# Mutating a nanobody against an archaeal PRC-barrel protein

The target was a PRC-barrel domain-containing protein from Archaea, or possibly one domain of it.

Target sequence: MVLLSDMYGKQIISNEGKRIGTVEDLIIDFEEGKIASMLTVKIDSLIRSDHTAQLLKKNSVSYDRVKNVSETVIVGASEAKR

Starting nanobody, numbered sequentially along the chain: QVQLQESGGGLVQAGGSLRLSCTTSGFTSGIVTLSWFRQAPGEEREFVGAISRSSGSTDYADSVKGRFTISRDNAKNTFYLQMNSLKTEDTAVYYCAALQLLSQAVLRFRLYWGQGTQVTVSS

The two are predicted to dock like this:
Amino acid sequence: MVLLSDMYGKQIISNEGKRIGTVEDLIIDFEEGKIASMLTVKIDSLIRSDHTAQLLKKNSVSYDRVKNVSETVIVGASEAKR
Amino acid sequence: QVQLQESGGGLVQAGGSLRLSCTTSGFTSGIVTLSWFRQAPGEEREFVGAISRSSGSTDYADSVKGRFTISRDNAKNTFYLQMNSLKTEDTAVYYCAALQLLSQAVLRFRLYWGQGTQVTVSS
């Protein structure tokens, strides 16, 4: 089990070896008690905009994509869009 | 989804105080932040401040730091903007907003807005 505080600063790498970004912030699902997504920027830099929803989509990686967490976070392909 | 209603606006003399309320209702799961914005006639909507659901930490626009405070009453599904030392340049329609994550799988975020409440600060 990885502590939430240990997630910060980890690099996010795809299965193909591409660097996606660094974990700068987390969005928590309080109802399920889990990480919902990782942000590649601090949320404070985004909440001042009335376009925050679009900015978050661009700067988030869904936790559903995570395959492994060690010194790095390995992620798979994005979920199919609707 | 989440629904927002502001109240508490009105006319106040410069140097005075006013407390705005924003009541959340409907589907409130997935709220990430609660925030206040304001818009004066002929101007773009401007960020005032926000509170994080997870940490309770707050962030404020420089123009209101030290004068405005955001707080939350979880029991009443309400958050507040306490406005002190009001200036005529604080005159605006104040909107509350909620940033909500609706779908983790496709990263569907939404920013929901209240209808606004008028604050007028007279000299």

None of these binders was made or assayed, so all structures and effects on binding are predictions.

## Trial 1: R53W

Arg53, in the binder's CDR2 loop, rested against target Phe30. Replacing it with tryptophan was computed to be unfavorable, so the starting design remained the reference, the best design so far. The variant had no reliable pose, leaving the cause unclear.

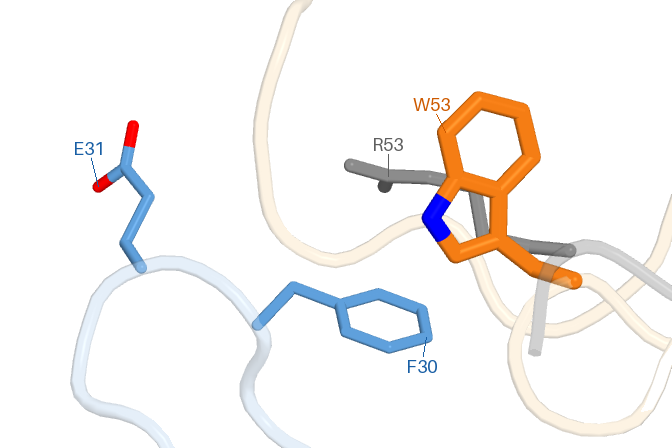
R53W near target Phe30 and Glu31, with the old side chain gray, the new one orange and target residues blue. Each close-up shows one of several predicted models, with close polar atoms joined by dashes; only those that persist from model to model count as bonds in the text.

## Trial 2: V32A

This mutation shortened CDR1's Val32, which touched target Ile27. It was predicted to diminish binding sharply. No dependable pose emerged, but alanine was plausibly too short to cover that nonpolar side chain.

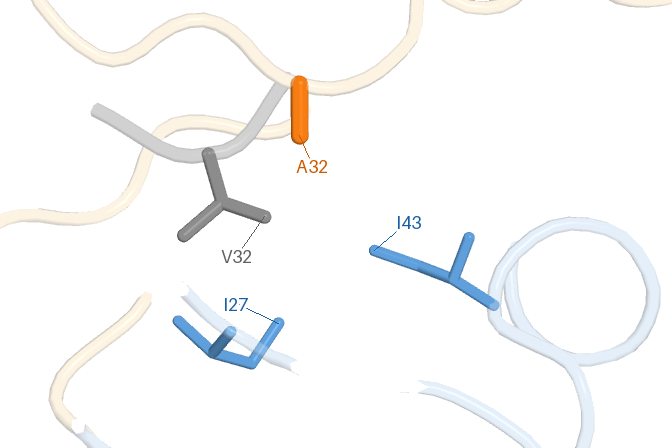
V32A beside target Ile27 and Ile43.

## Trial 3: L99Q

Leu99 in CDR3 lay against target helix residues Thr52 and Leu56. Glutamine here was computed to be strongly unfavorable. The complex could not be modelled with confidence; a polar amide may have been costly to bury on this largely hydrophobic surface.

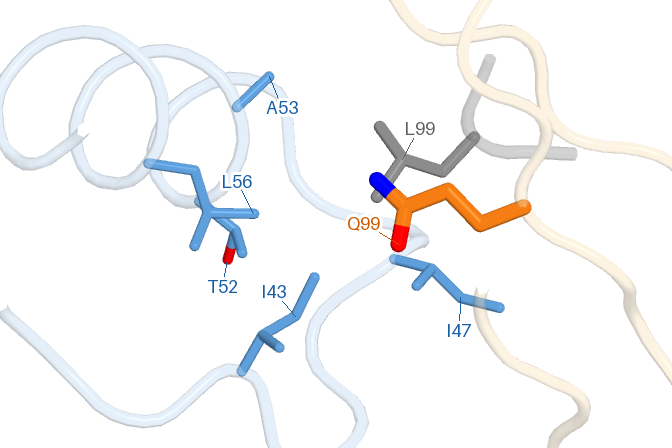
L99Q among target Ile43, Ile47, Thr52, Ala53 and Leu56.

## Trial 4: G30N and V32L

Two CDR1 residues changed together: Gly30, which grazed target Glu31, became asparagine, and Val32, against target Ile27, became leucine. The pair was predicted to boost binding and entered the reference.

Asn30 hydrogen-bonded to target Asp29 and the backbone of target Phe30, while Leu32 kept the Ile27 contact. In CDR3, Leu99 reached target Ala53 and Phe109 reached target Lys57, although Gln104 lost a bond to the backbone of target Ala36. The new hydrogen bonds offer a likely explanation, but neither mutation can be credited alone.

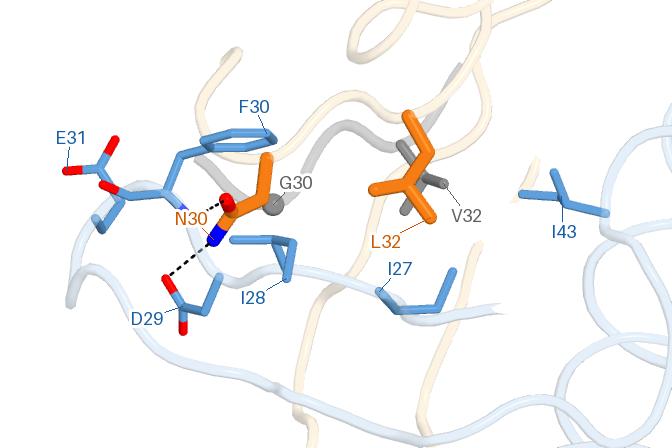
G30N and V32L with target Ile27, Asp29, Phe30, Glu31 and Ile43.

## Trial 5: Q104S

Gln104 in CDR3 touched target Ala36 and hydrogen-bonded to target Asp64 and, through its backbone, target Ser62. Serine was computed to be favorable and was carried forward.

Ser104 gave up those bonds for one to target Asp29 and stayed against Ala36. Binder Thr28 gained a hydrogen bond to target Glu31, and binder Leu107 met target Ala36 and Ser37. The smaller side chain probably let the loop settle more snugly.

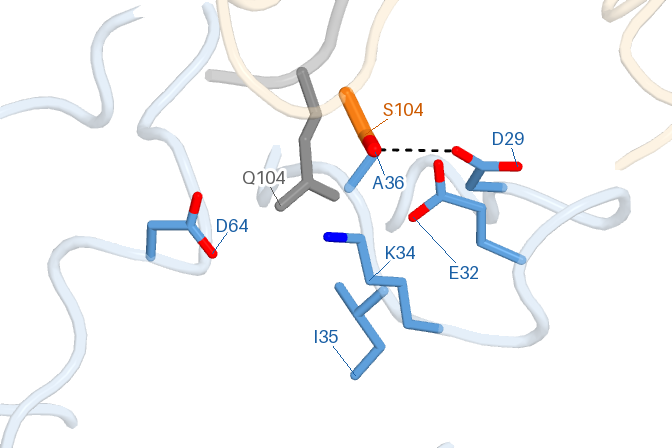
Q104S near target Asp29, Ala36 and Asp64.

## Trial 6: L107W

CDR3's Leu107 nestled among target Ala36, Ser37, Ser60 and Ser62, with a backbone hydrogen bond to target Lys57. Tryptophan was predicted to diminish binding greatly. No trustworthy pose was found, perhaps because the double ring exceeded the available space.

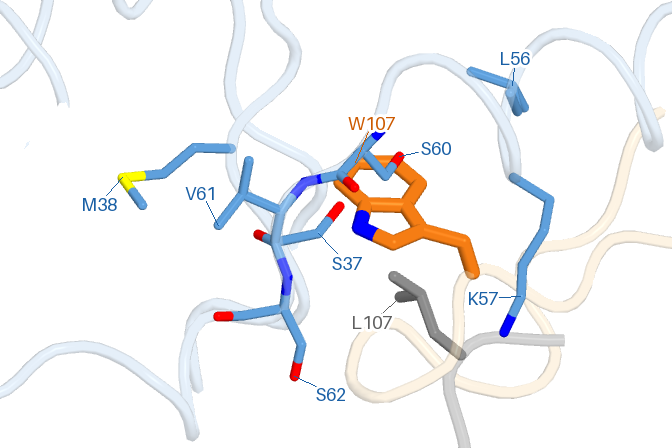
L107W laid onto the earlier design's pose, near target Ser37, Lys57, Ser60 and Ser62.

## Trial 7: L111G

Late in CDR3, Leu111 leaned on target Asp50. Removing its side chain was computed to be unfavorable. Glycine only brushed target Ala53, and binder Thr28 lost its bond to target Glu31. Reduced packing and a more flexible backbone could both have contributed.

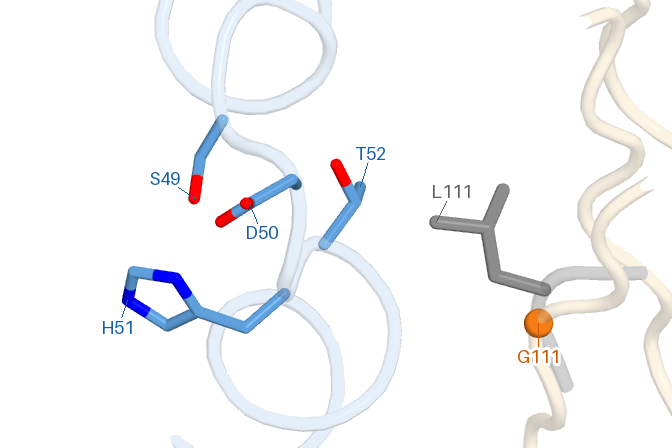
L111G beside target Ser49, Asp50, His51 and Thr52.

## Trial 8: N30H

Histidine replaced CDR1's Asn30, which touched target Glu31 and bonded to the target's Asp29 and Phe30 backbone. Predicted binding diminished steeply.

His30 still bonded to Asp29 and made a backbone bond to Glu31, but the link to Phe30 disappeared. Binder Leu101 lost its contact with target Asp29, and binder Ser104 its hydrogen bond there. The ring may have disturbed the way CDR1 and CDR3 shared that aspartate.

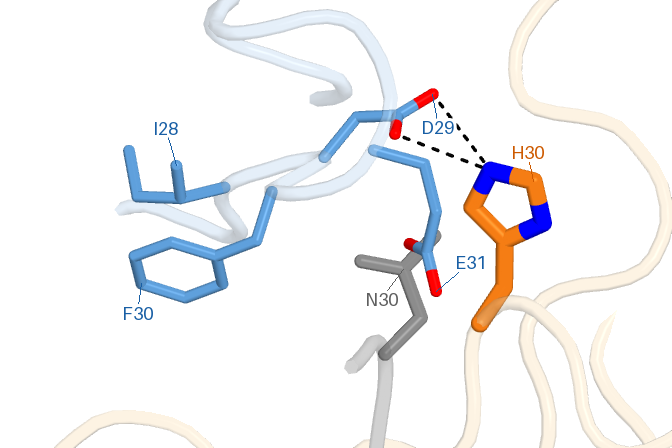
N30H with target Ile28, Asp29, Phe30 and Glu31.

## Trial 9: N30R

The same Asn30, bonded to the target's Asp29 and Phe30 backbone, next became arginine. This mutation was computed to be unfavorable. Arg30 formed salt bridges with target Asp29 and Glu32, yet, like histidine, missed the Phe30 backbone. A well-placed amide apparently mattered more here than complementary charge.

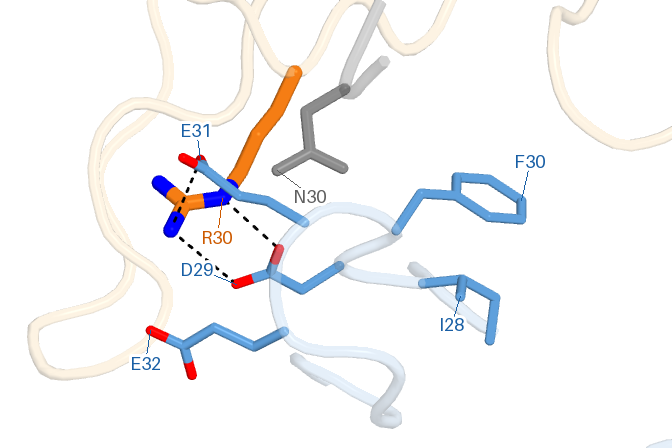
N30R near target Asp29, Phe30, Glu31 and Glu32.

## Trial 10: V106R

Val106 in CDR3 held target Lys57 through a backbone hydrogen bond. Arginine left predicted binding essentially unchanged and was not adopted.

Arg106 made only glancing contact with Lys57, suggesting a tolerant position. The bond from binder Thr28 to target Glu31 also vanished, so its loss alone is a weak explanation for other outcomes.

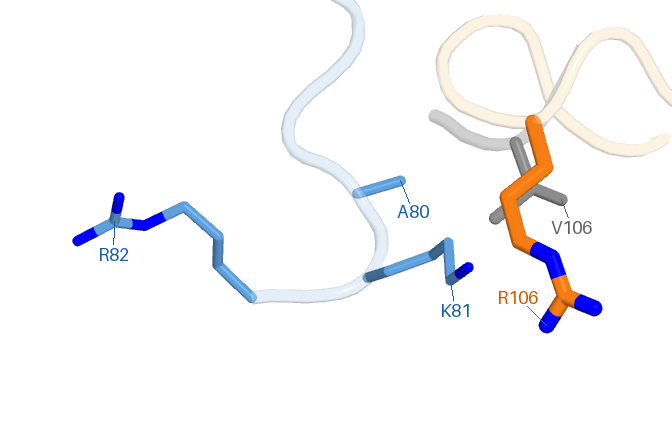
V106R with target Ala80, Lys81 and Arg82.

## Trial 11: L107M

Methionine replaced CDR3's Leu107, which contacted target Ala36, Ser37, Lys57, Ser60 and Ser62. The change was predicted to diminish binding. Met107 retained only Ser37 and Ser62. Together with the tryptophan result, this suggests that the site preferred leucine's compact, branched shape over hydrophobicity as such.

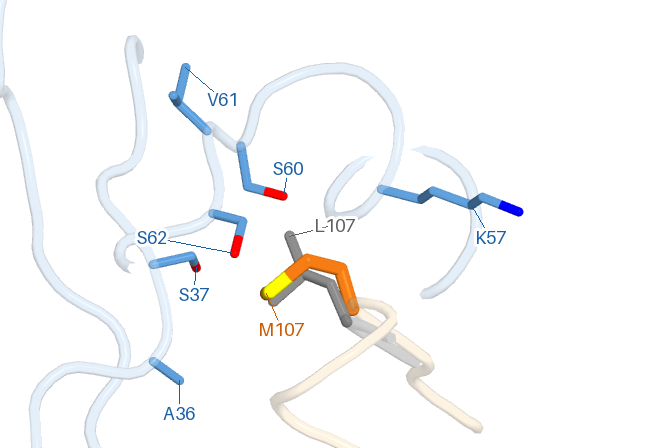
L107M among target Ala36, Ser37, Lys57, Ser60 and Ser62.

## Trial 12: S104Y

CDR3's Ser104 bonded to target Asp29 and sat against target Ala36. Tyrosine was computed to be highly unfavorable. The variant could not be placed reliably. Both residues carry a hydroxyl, so bulk was the likelier problem, consistent with serine's advantage over glutamine.

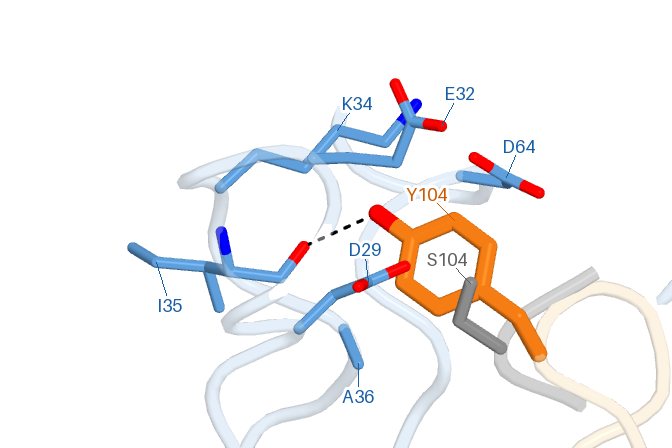
S104Y near target Asp29, Lys34, Ala36 and Asp64.

## Trial 13: F109L

Phe109 in CDR3 spanned target Ile27, Ala53, Leu56 and Lys57. With leucine in its place, predicted binding diminished markedly.

Leu109 reached only Leu56, while binder Leu32 lost target Ile27 and binder Leu99 lost target Thr52. The phenyl ring seems to have supported a hydrophobic cluster extending beyond its own contacts.

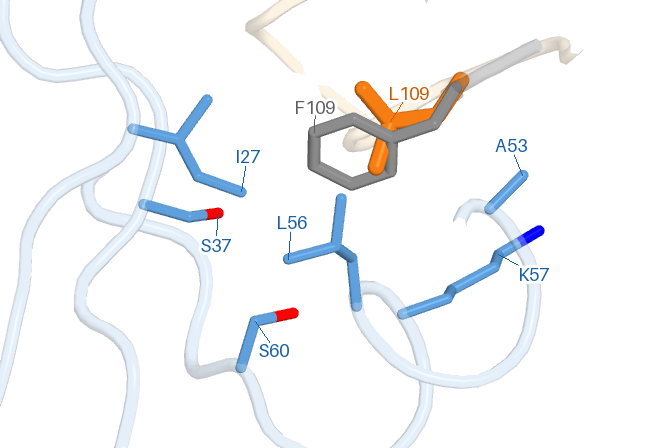
F109L facing target Ile27, Ala53, Leu56 and Lys57.

## Trial 14: S52N

Ser52 in CDR2 only just reached target Asp44. Asparagine was predicted to boost binding and joined the reference. Asn52 hydrogen-bonded to Asp44, and binder Leu32 gained contact with target Ile43. The longer polar side chain probably bridged a gap that serine could not.

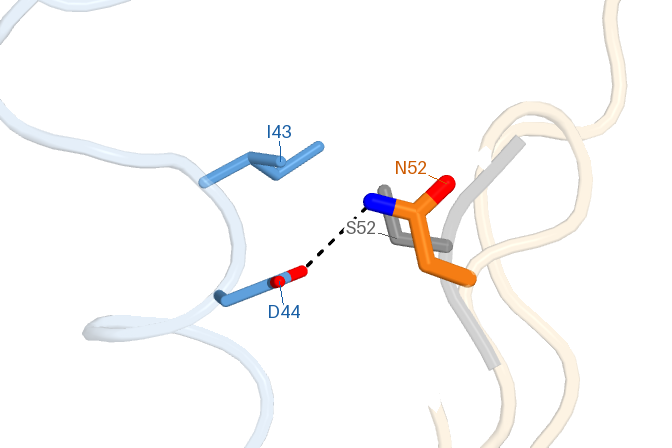
S52N beside target Ile43 and Asp44.

## Trial 15: L32I and L101D

CDR1's Leu32, against target Ile27 and Ile43, became isoleucine, while CDR3's Leu101, against target Asp29 and Ala36, became aspartate. Together they were computed to be very unfavorable. No credible pose resulted. Repulsion from target Asp29 was a possibility, but this trial could not separate the mutations.

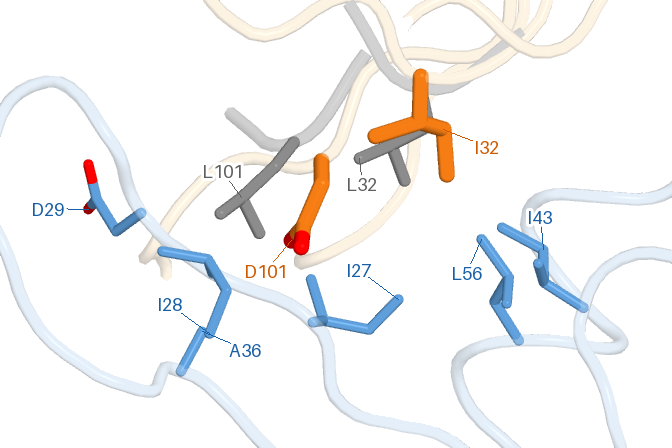
L32I and L101D laid onto the earlier design's pose, near target Ile27, Asp29, Ala36 and Ile43.

## Trial 16: L99M and S104D

Within CDR3, methionine replaced Leu99, which touched target Thr52, Ala53 and Leu56, and aspartate replaced Ser104, which engaged target Asp29 and Ala36. The combination was predicted to diminish binding severely.

The pose shifted: Met99 kept only Leu56, Asp104 kept only Ala36, and binder Asn30 lost its bonds to target Asp29 and Phe30. Charge repulsion, poorer hydrophobic fit or both may have been responsible.

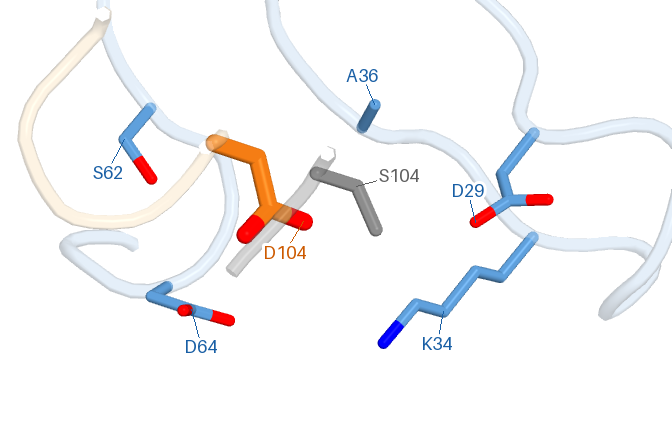
S104D with target Asp29, Lys34, Ala36, Ser62 and Asp64.

## Trial 17: F109W

CDR3's Phe109, lying across target Ile27, Ala53, Leu56 and Lys57, was enlarged to tryptophan. The computed effect was strongly unfavorable. Although no reliable pose showed why, the results for both leucine and tryptophan suggest a space closely matched to phenylalanine.

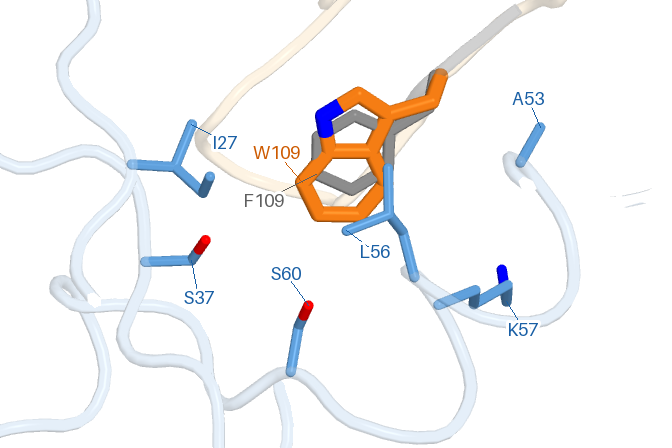
F109W among target Ile27, Ala53, Leu56 and Lys57.

## Trial 18: L101D

Here CDR3's Leu101, resting on target Asp29 and Ala36, became aspartate on its own. This was predicted to diminish binding drastically.

Again the pose was uncertain, plausibly because a carboxylate sacrificed packing and repelled Asp29. L101D was therefore enough to account for trial 15, leaving the effect of L32I unknown.

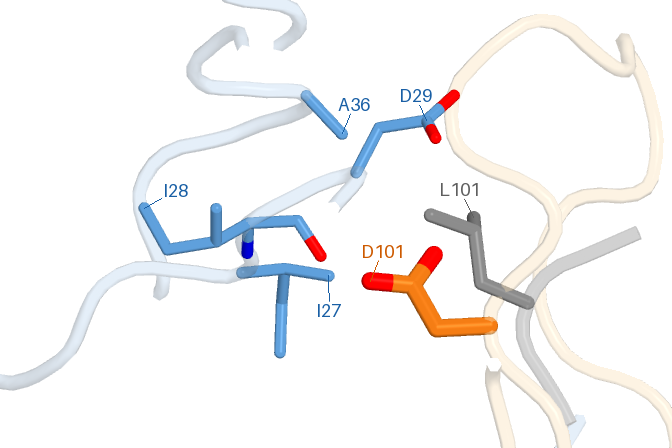
L101D laid onto the earlier design's pose, beside target Ile27, Ile28, Asp29 and Ala36.

## Trial 19: L32M

Leu32 in CDR1 contacted target Ile27 and Ile43. Methionine was computed to be roughly neutral, and the reference kept leucine.

Met32 touched only Ile27, binder Ala50 parted from target Ile47, and binder Asn52 lost its bond to target Asp44. The contacts do not explain why these losses cost so little, which cautions against attributing the benefit of S52N entirely to that bond.

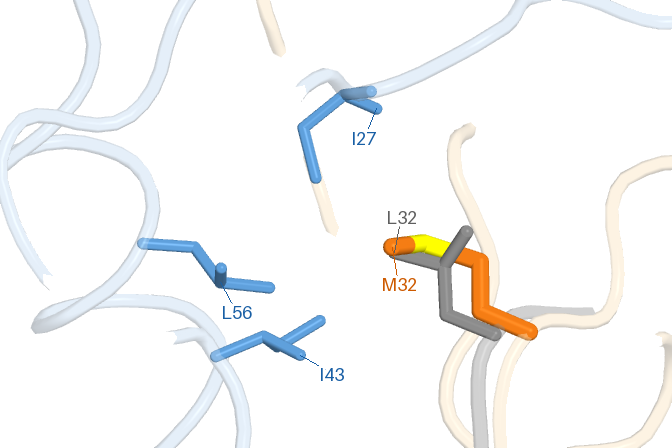
L32M near target Ile27, Ile43 and Leu56.

## The final design

The best design overall carried G30N, V32L, S52N and Q104S. It was predicted to bind far better than the starting nanobody, with moderate confidence in the modelled interface.

Final sequence: QVQLQESGGGLVQAGGSLRLSCTTSGFTSNILTLSWFRQAPGEEREFVGAINRSSGSTDYADSVKGRFTISRDNAKNTFYLQMNSLKTEDTAVYYCAALQLLSSAVLRFRLYWGQGTQVTVSS

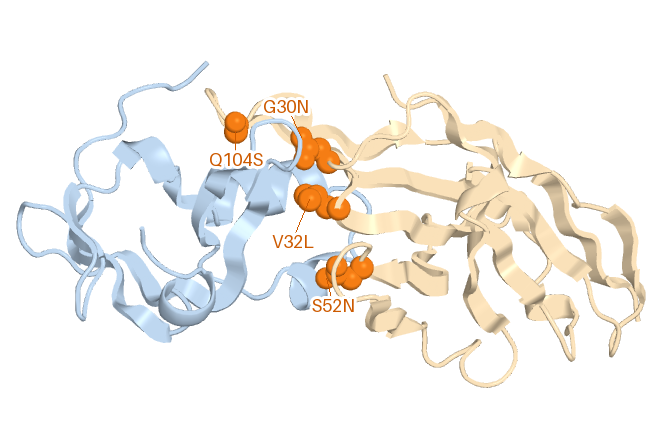
The final complex, with the target pale blue, the binder pale orange and side chains that differ from the start as orange spheres.

## What this target wants from a binder

The predictions favored closely fitted hydrophobic side chains. Binder Phe109 and Leu99 covered the target surface around Ala53 and Leu56, and binder Leu107 fitted beside target Ser37 and Ser62. Binder position 32 accepted leucine or methionine against target Ile27, while Leu111 was preferred to glycine near target Asp50.

Around the target's Asp29 and Asp44, the predictions favored compact, neutral hydrogen-bond donors: binder Asn30 and Ser104 at the former, with Leu101 alongside, and Asn52 at the latter. Binder Phe37, Arg45, Phe47, Asp59, Tyr60 and Trp113 engaged the target loop from Arg48 to Asp50, but their importance was not probed.

The binder changes predicted to be worth avoiding were tryptophan at 53, 107 or 109, tyrosine at 104, histidine or arginine at 30, methionine at 107, glutamine at 99, aspartate at 101, and smaller side chains at 32, 109 or 111.